# Side-chain replacements in an antibody against a pilus biosynthesis protein

The target is a Burkholderiaceae protein containing the C-terminal domain of toxin co-regulated pilus biosynthesis protein Q.

Target sequence: MATRVTSHKTDAPDPQSSADTAVSFALVGGQSLETQLSGWAKQAGWAITWNTPDDWVVPHDYAYGTDFQSAVEKVFTQMAEDGADVRADIWKGNHSVVVDKAGVME

Starting antibody Fv, numbered sequentially along each chain: VH: QVQLQQSGPRLVRPSQTLSLTCAISGDSVSKRNRLWSWIRQSPSRGLEWLGRTLVSTRWFNDYAVSVKSRITVNPDTSRNQFTLQLNSVTPEDTALYYCARETTRGGSPYLYFDYWGQGTLVTVSS VL: QSALTQPASVSGSPGQSITISCTGTSSGVGRLSSVSWYQQHPDKAPKVLLYEVSKRPSGVSSRFSGSKSGNTASLTISGLQAEDQADYHCSSAGFFRPSVFGGGTKLTVL

Backbone model:
Amino acid sequence: MATRVTSHKTDAPDPQSSADTAVSFALVGGQSLETQLSGWAKQAGWAITWNTPDDWVVPHDYAYGTDFQSAVEKVFTQMAEDGADVRADIWKGNHSVVVDKAGVME
Amino acid sequence: QVQLQQSGPRLVRPSQTLSLTCAISGDSVSKRNRLWSWIRQSPSRGLEWLGRTLVSTRWFNDYAVSVKSRITVNPDTSRNQFTLQLNSVTPEDTALYYCARETTRGGSPYLYFDYWGQGTLVTVSS
Amino acid sequence: QSALTQPASVSGSPGQSITISCTGTSSGVGRLSSVSWYQQHPDKAPKVLLYEVSKRPSGVSSRFSGSKSGNTASLTISGLQAEDQADYHCSSAGFFRPSVFGGGTKLTVL
């Protein structure tokens, strides 16, 4: 028993409405953290500013969820737990993330 | 069943390069979502992580600051193994060297060493 | 100096419970977020006992349990047996920091 799928020509709906698939924010092992977070931001309509020379190679795949702000918060919370010299300031009103060295402030 | 088998010389003279090999069976050095580490053990320093390699679309290395200027860890996908090279050794590099697989169970962003090689005691002496 | 602090030694009699502590620093790379524990018998490689604080790999006895409160993790061995005489190491490794080990604890079964 074989099922055959046939494509039919239809009066085309707007392709934009058919692309409402939920977005998942995941890191892929073996790739730059900065590059991947920049990709997340572009996909979500946010801006990210990377104000540190430091970057990390992500060691393992991990999914952070479907909400950009929450996913970024989880990444940097994890990095803070790991003692990485980095912080992120998330500006919700501007849809902007600024990444700096954590440093020591009094 | 994953097994890590170590090989390499046990005596190295000062200023030379220490080279060890870790052969993998039951797994592949080229698969994602595991890392391949070198760890050494001495009475004075206990267990000390040295570095690791990760193979994906290319490979990447991560090294301990204490040895970063002298260490190289290389995967060899054709032989399913990875190597340690530690340059310019001194007697303080005398230790029991282990290779290990580093991974997580996929549900948390924390790593641990689930399989270890048998250990190689390397003596650095004239 | 190890980034994680363990007692140098502990001892107990067969059948007793003992606990080995592993304390990180309050900040920096020694901060304890998660912990794994390794058992090492003389002349043998370390073997993982626990990961993610309290999870046991297949084949590890339920006599081994783990907990964490704040910056201190604990390994508890209940029903102590002669075979438990070994060195015990804690370790913490996250995605974004170097792996670190405690100094090790020698357990003697009296």

All structures and binding changes described here are computational predictions, not experimental observations.

## Trial 1. Heavy-chain Asn33

Changing heavy-chain asparagine 33 to histidine gives a predicted loss in binding. In CDR-H1, Asn33 packs against target His60 and Asp61 and hydrogen-bonds to both. Histidine keeps only the packing against Asp61, probably because its ring cannot reproduce the amide's geometry. The starting antibody remains the parent sequence, against which replacements are judged.

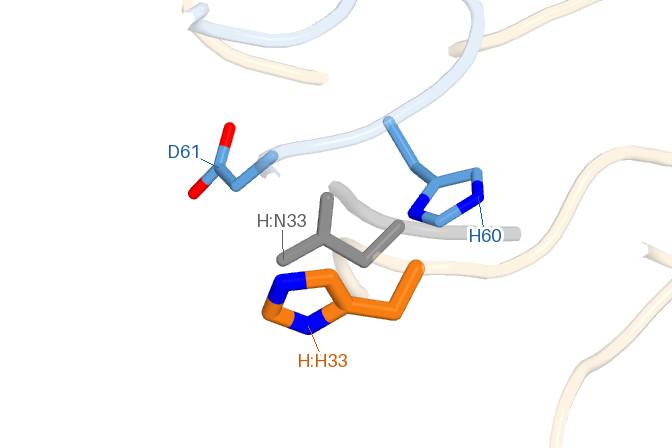
Heavy-chain asparagine 33 (old side chain, gray) to histidine (new, orange), beside target His60 and Asp61 (blue). These views use one predicted model apiece and draw its polar contacts as dashes; a bond that most other predictions lack is treated as absent in the text.

## Trial 2. Heavy-chain Ser108

Heavy-chain serine 108 to threonine is predicted to be neutral. Either residue only grazes target Tyr62 from CDR-H3, so the added methyl group seems to have little to engage. Serine stays.

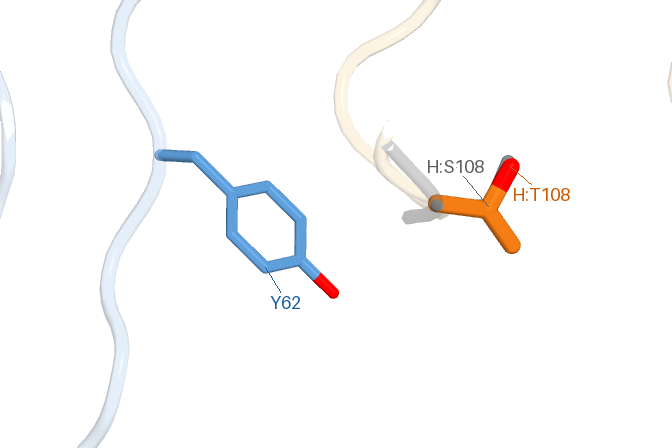
Heavy-chain serine 108 to threonine, with target Tyr62.

## Trial 3. Heavy-chain Val55

Heavy-chain valine 55 to tyrosine is predicted to be tolerated, without gain. Neither side chain makes lasting contact with the target from this CDR-H2 position. The parent sequence is unchanged.

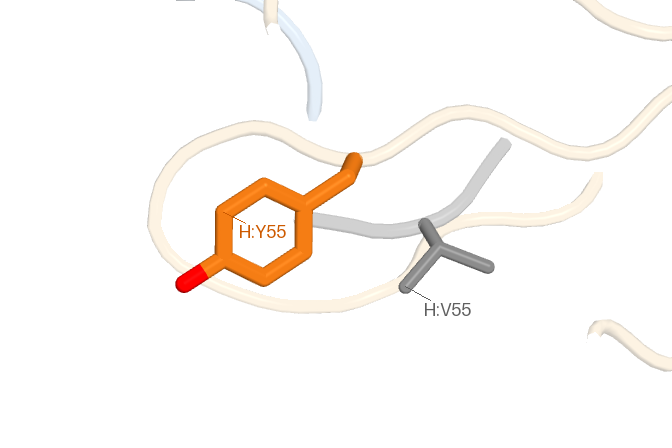
Heavy-chain valine 55 to tyrosine, with no target residue near enough to show.

## Trial 4. Heavy-chain Leu54

Heavy-chain leucine 54 to glutamine brings a large predicted loss and is discarded. Leucine rests against target Gly30 and Pro59, a surface that may offer a polar amide few partners. The variant cannot be placed reliably on the target, so this explanation is tentative.

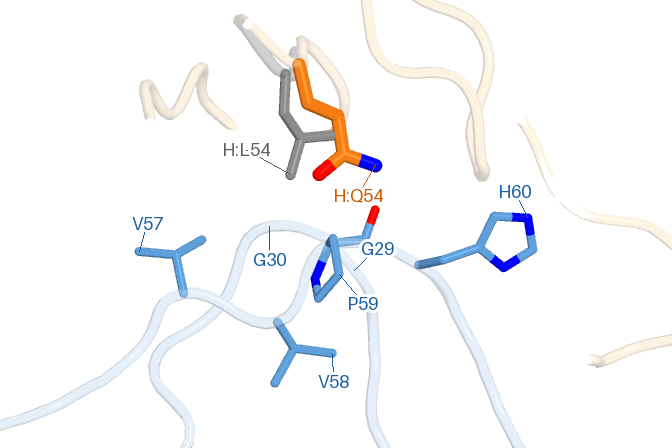
Heavy-chain leucine 54 to glutamine, overlaid on the parent pose near target Gly29, Gly30 and Pro59.

## Trial 5. Heavy-chain Val55 and light-chain Phe95

Together, heavy-chain valine 55 to tyrosine and light-chain phenylalanine 95 to alanine give a large predicted gain. In CDR-L3, Phe95 lies against target Pro59, His60 and Tyr62. Alanine instead meets target Gln78, in a helix, and keeps the backbone hydrogen bond to target Asp82. Heavy-chain Thr57 gains a hydrogen bond to target Gln31, although heavy-chain Asn33 loses contacts.

Tyr55 still makes no lasting contact and is neutral alone, so alanine is the likely cause, perhaps letting the antibody settle into a better fit. Both replacements enter the parent sequence.

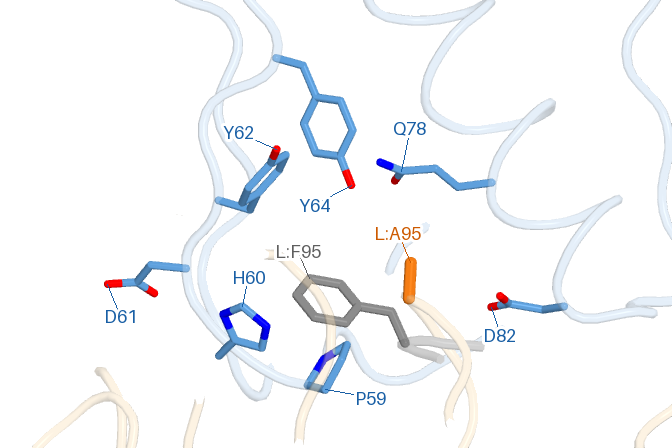
Light-chain phenylalanine 95 to alanine, with target Pro59, His60, Tyr62, Gln78 and Asp82.

## Trial 6. Heavy-chain Arg52 and light-chain Ala95

Combining heavy-chain arginine 52 to phenylalanine with light-chain alanine 95 to phenylalanine is predicted to be strongly deleterious. Position 52 loses its glancing contact with target Pro59, while the restored light-chain ring spreads across target Val58, Pro59, His60 and Tyr62. Broader contact need not mean a better fit, although the two effects cannot be separated here. Neither replacement is kept.

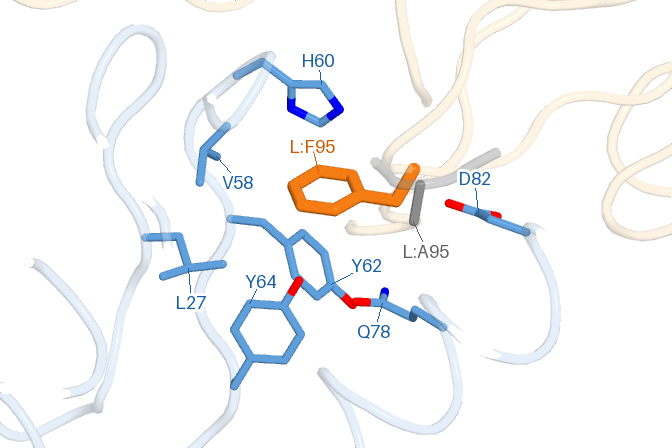
Light-chain alanine 95 to phenylalanine, with target Val58, His60, Tyr62 and Gln78.

## Trial 7. Heavy-chain Arg32

Heavy-chain arginine 32 to asparagine is predicted to be severely damaging. Arg32 forms a salt bridge with target Asp61, which a short, neutral amide cannot supply. No dependable pose emerges for the variant, and arginine stays.

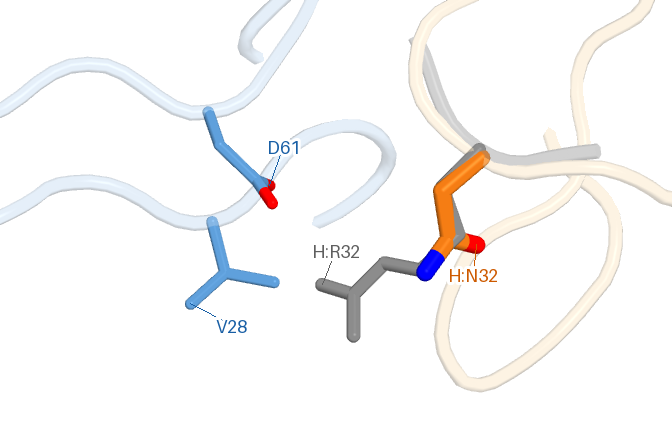
Heavy-chain arginine 32 to asparagine, overlaid on the parent pose near target Val28 and Asp61.

## Trial 8. Heavy-chain Arg32

With heavy-chain arginine 32 to threonine, the predicted loss is again large, and the pose again uncertain. Both uncharged replacements fare poorly, suggesting that target Asp61 calls for arginine's charge and reach. The parent sequence stands.

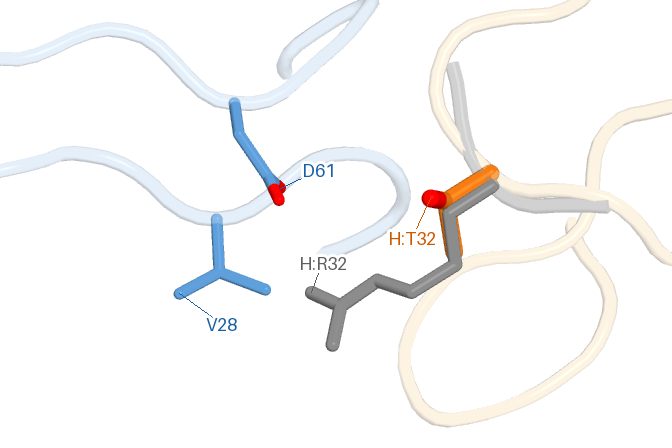
Heavy-chain arginine 32 to threonine, overlaid on the parent pose near target Val28 and Asp61.

## Trial 9. Light-chain Gly28

Light-chain glycine 28 to histidine is predicted to be beneficial and joins the parent sequence. Both residues merely brush target Asp82 and Gly83, so the effect may be indirect, through the shape of CDR-L1. Consistent with this, light-chain Arg31 gains a backbone-to-backbone hydrogen bond with target Glu81, and the backbone of light-chain Arg97 bonds to target Asp82. The bond from heavy-chain Thr57 to target Gln31 is lost.

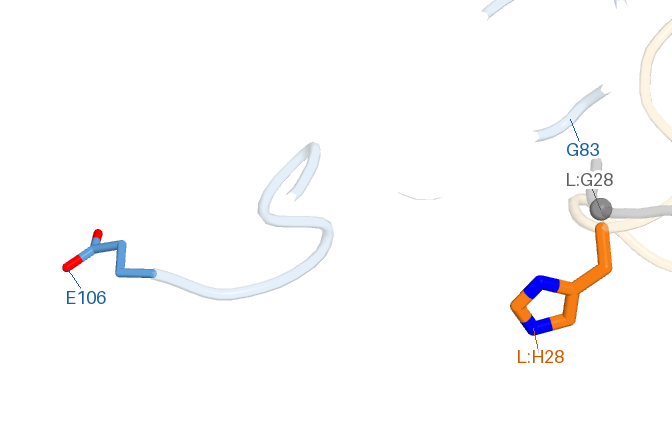
Light-chain glycine 28 to histidine, with target Gly83 and Glu106.

## Trial 10. Light-chain Val29

Light-chain valine 29 to threonine produces a large predicted loss. Valine only skims target Glu81, Asp82 and Gly83, and threonine makes no persistent contact. Exchanging a methyl group for a hydroxyl may unsettle the loop, since light-chain Arg31 loses its backbone bond to target Glu81. Valine is retained.

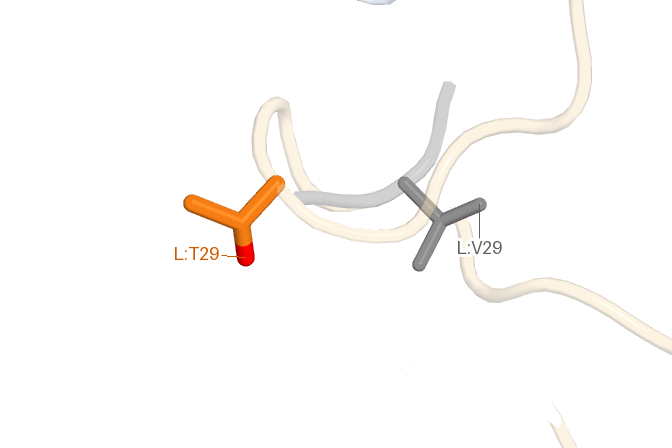
Light-chain valine 29 to threonine, with the parent overlaid on the variant's pose and no target residue near enough to show.

## Trial 11. Heavy-chain Leu54

Heavy-chain leucine 54 to glycine is predicted to be advantageous. Leucine's packing, now against target Gly29 and Gly30, disappears. However, heavy-chain Ser56 trades its hydrogen bond to target Gly29 for one to Asp61, and heavy-chain Thr57 regains its bond to target Gln31. Glycine may give CDR-H2 room to rearrange that neither leucine nor glutamine allows. It enters the parent sequence.

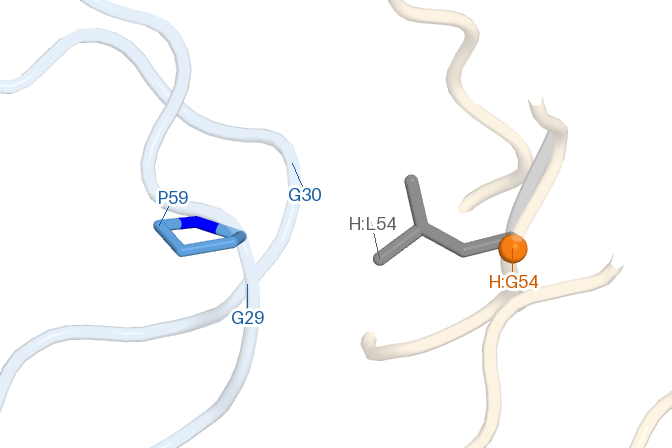
Heavy-chain leucine 54 to glycine, with target Gly29, Gly30 and Pro59.

## Trial 12. Heavy-chain Pro109 and light-chain Phe96

Pairing heavy-chain proline 109 to tryptophan with light-chain phenylalanine 96 to valine is predicted to be highly damaging. Tryptophan reaches more of the target but lacks proline's backbone hydrogen bond to target His60. Valine keeps contact with target Met79 and adds Trp56, but gives up the ring's packing against Leu27, Val75 and Gln78. Either replacement could be responsible, and both are dropped.

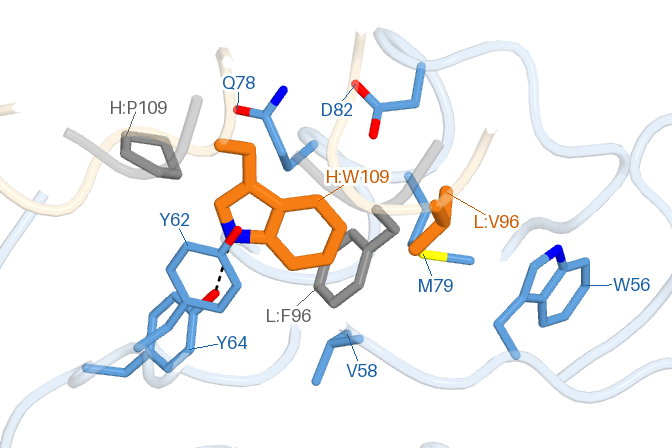
Heavy-chain proline 109 to tryptophan and light-chain phenylalanine 96 to valine, with target Trp56, Tyr62, Tyr64, Gln78 and Met79.

## Trial 13. Heavy-chain Tyr110

Changing heavy-chain tyrosine 110 to threonine causes a large predicted loss. Tyrosine's marginal contact with target Glu81 vanishes, which hardly explains so large an effect. The ring may support its neighbors, as light-chain Arg31 and Phe96 lose packing against target Glu81 and Gln78, respectively. Tyrosine stays.

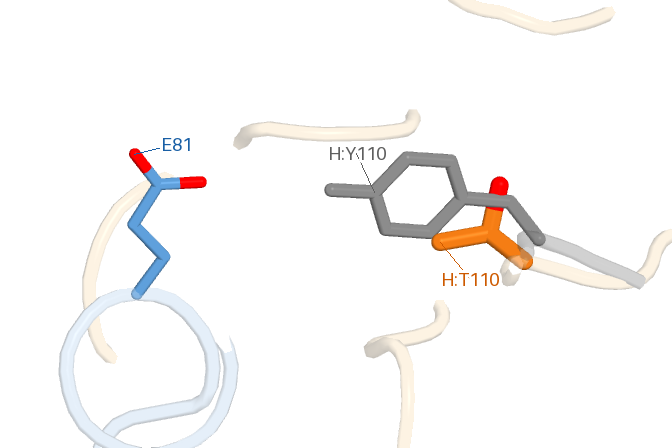
Heavy-chain tyrosine 110 to threonine, with target Glu81.

## Trial 14. Light-chain Ala95

Light-chain alanine 95 to histidine is predicted to be strongly deleterious. Histidine adds a hydrogen bond to target Gln78, but light-chain Phe96 loses its packing there, and heavy-chain Gly107 loses its backbone bond to target Tyr62. As with phenylalanine, a ring here appears to crowd the interface. Alanine is kept.

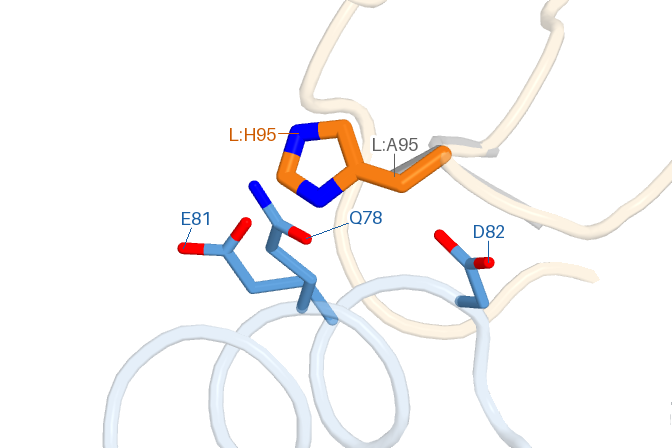
Light-chain alanine 95 to histidine, with target Gln78, Glu81 and Asp82.

## Trial 15. Light-chain Gly30

For light-chain glycine 30 to threonine, the result is a predicted loss. Glycine's faint contacts with target Met1, Glu81, Asp82 and Gly83 disappear, and the hydrogen bond to Glu81's backbone passes from light-chain Arg31 to Ser33. A branched side chain may disfavor the loop shape that glycine permits. Glycine remains.

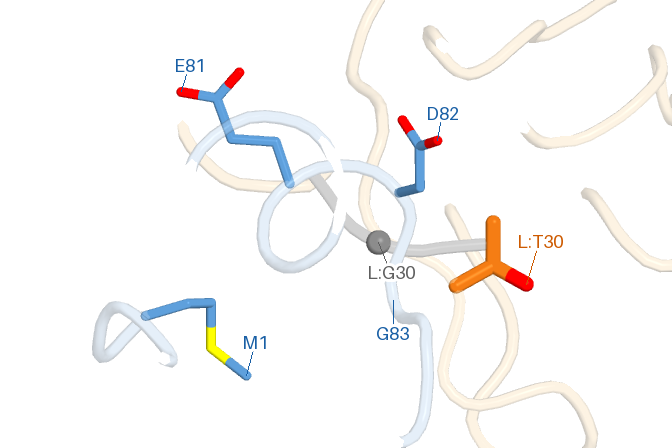
Light-chain glycine 30 to threonine, with target Met1, Glu81, Asp82 and Gly83.

## What the predictions favor

The best design in the series carries heavy-chain Gly54 and Tyr55 with light-chain His28 and Ala95. It shows a large predicted gain over the starting antibody, and its interface is modelled with confidence.

Final sequence: VH: QVQLQQSGPRLVRPSQTLSLTCAISGDSVSKRNRLWSWIRQSPSRGLEWLGRTGYSTRWFNDYAVSVKSRITVNPDTSRNQFTLQLNSVTPEDTALYYCARETTRGGSPYLYFDYWGQGTLVTVSS VL: QSALTQPASVSGSPGQSITISCTGTSSHVGRLSSVSWYQQHPDKAPKVLLYEVSKRPSGVSSRFSGSKSGNTASLTISGLQAEDQADYHCSSAGAFRPSVFGGGTKLTVL

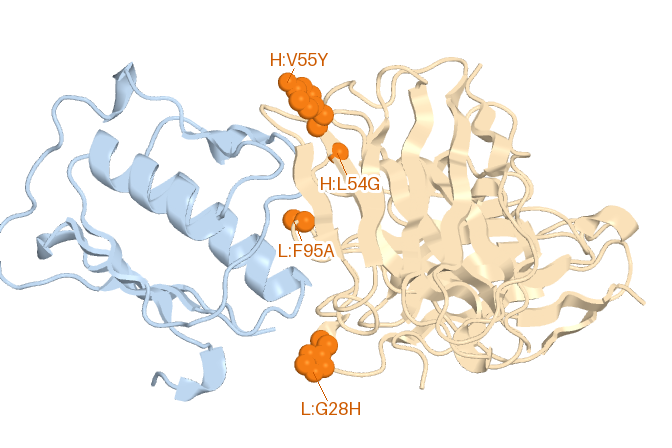
The final complex, with the target pale blue, the antibody pale orange and side chains that differ from the start as orange spheres.

At the target loop around Asp61, the predictions favor a long, positive side chain at heavy-chain 32. Heavy-chain Gly107 and Pro109 add backbone hydrogen bonds to target Tyr62 and His60. Glycine is preferred at heavy-chain 54, beside the small polar Ser56 and Thr57, which bond to target Asp61 and Gln31.

At the target helix from Val75 to Asp82, they favor a small residue at light-chain 95, next to the aromatic Phe96 that covers a largely hydrophobic patch. The backbones of light-chain 95 to 97 hold target Asp82, and that of light-chain Arg31 pairs with target Glu81.

The predictions argue against rings at light-chain 95, short neutral residues at heavy-chain 32, histidine at heavy-chain 33 and glutamine at heavy-chain 54. They also favor keeping light-chain His28, Val29 and Gly30 and heavy-chain Tyr110, which scarcely touch the target but may position the residues that do.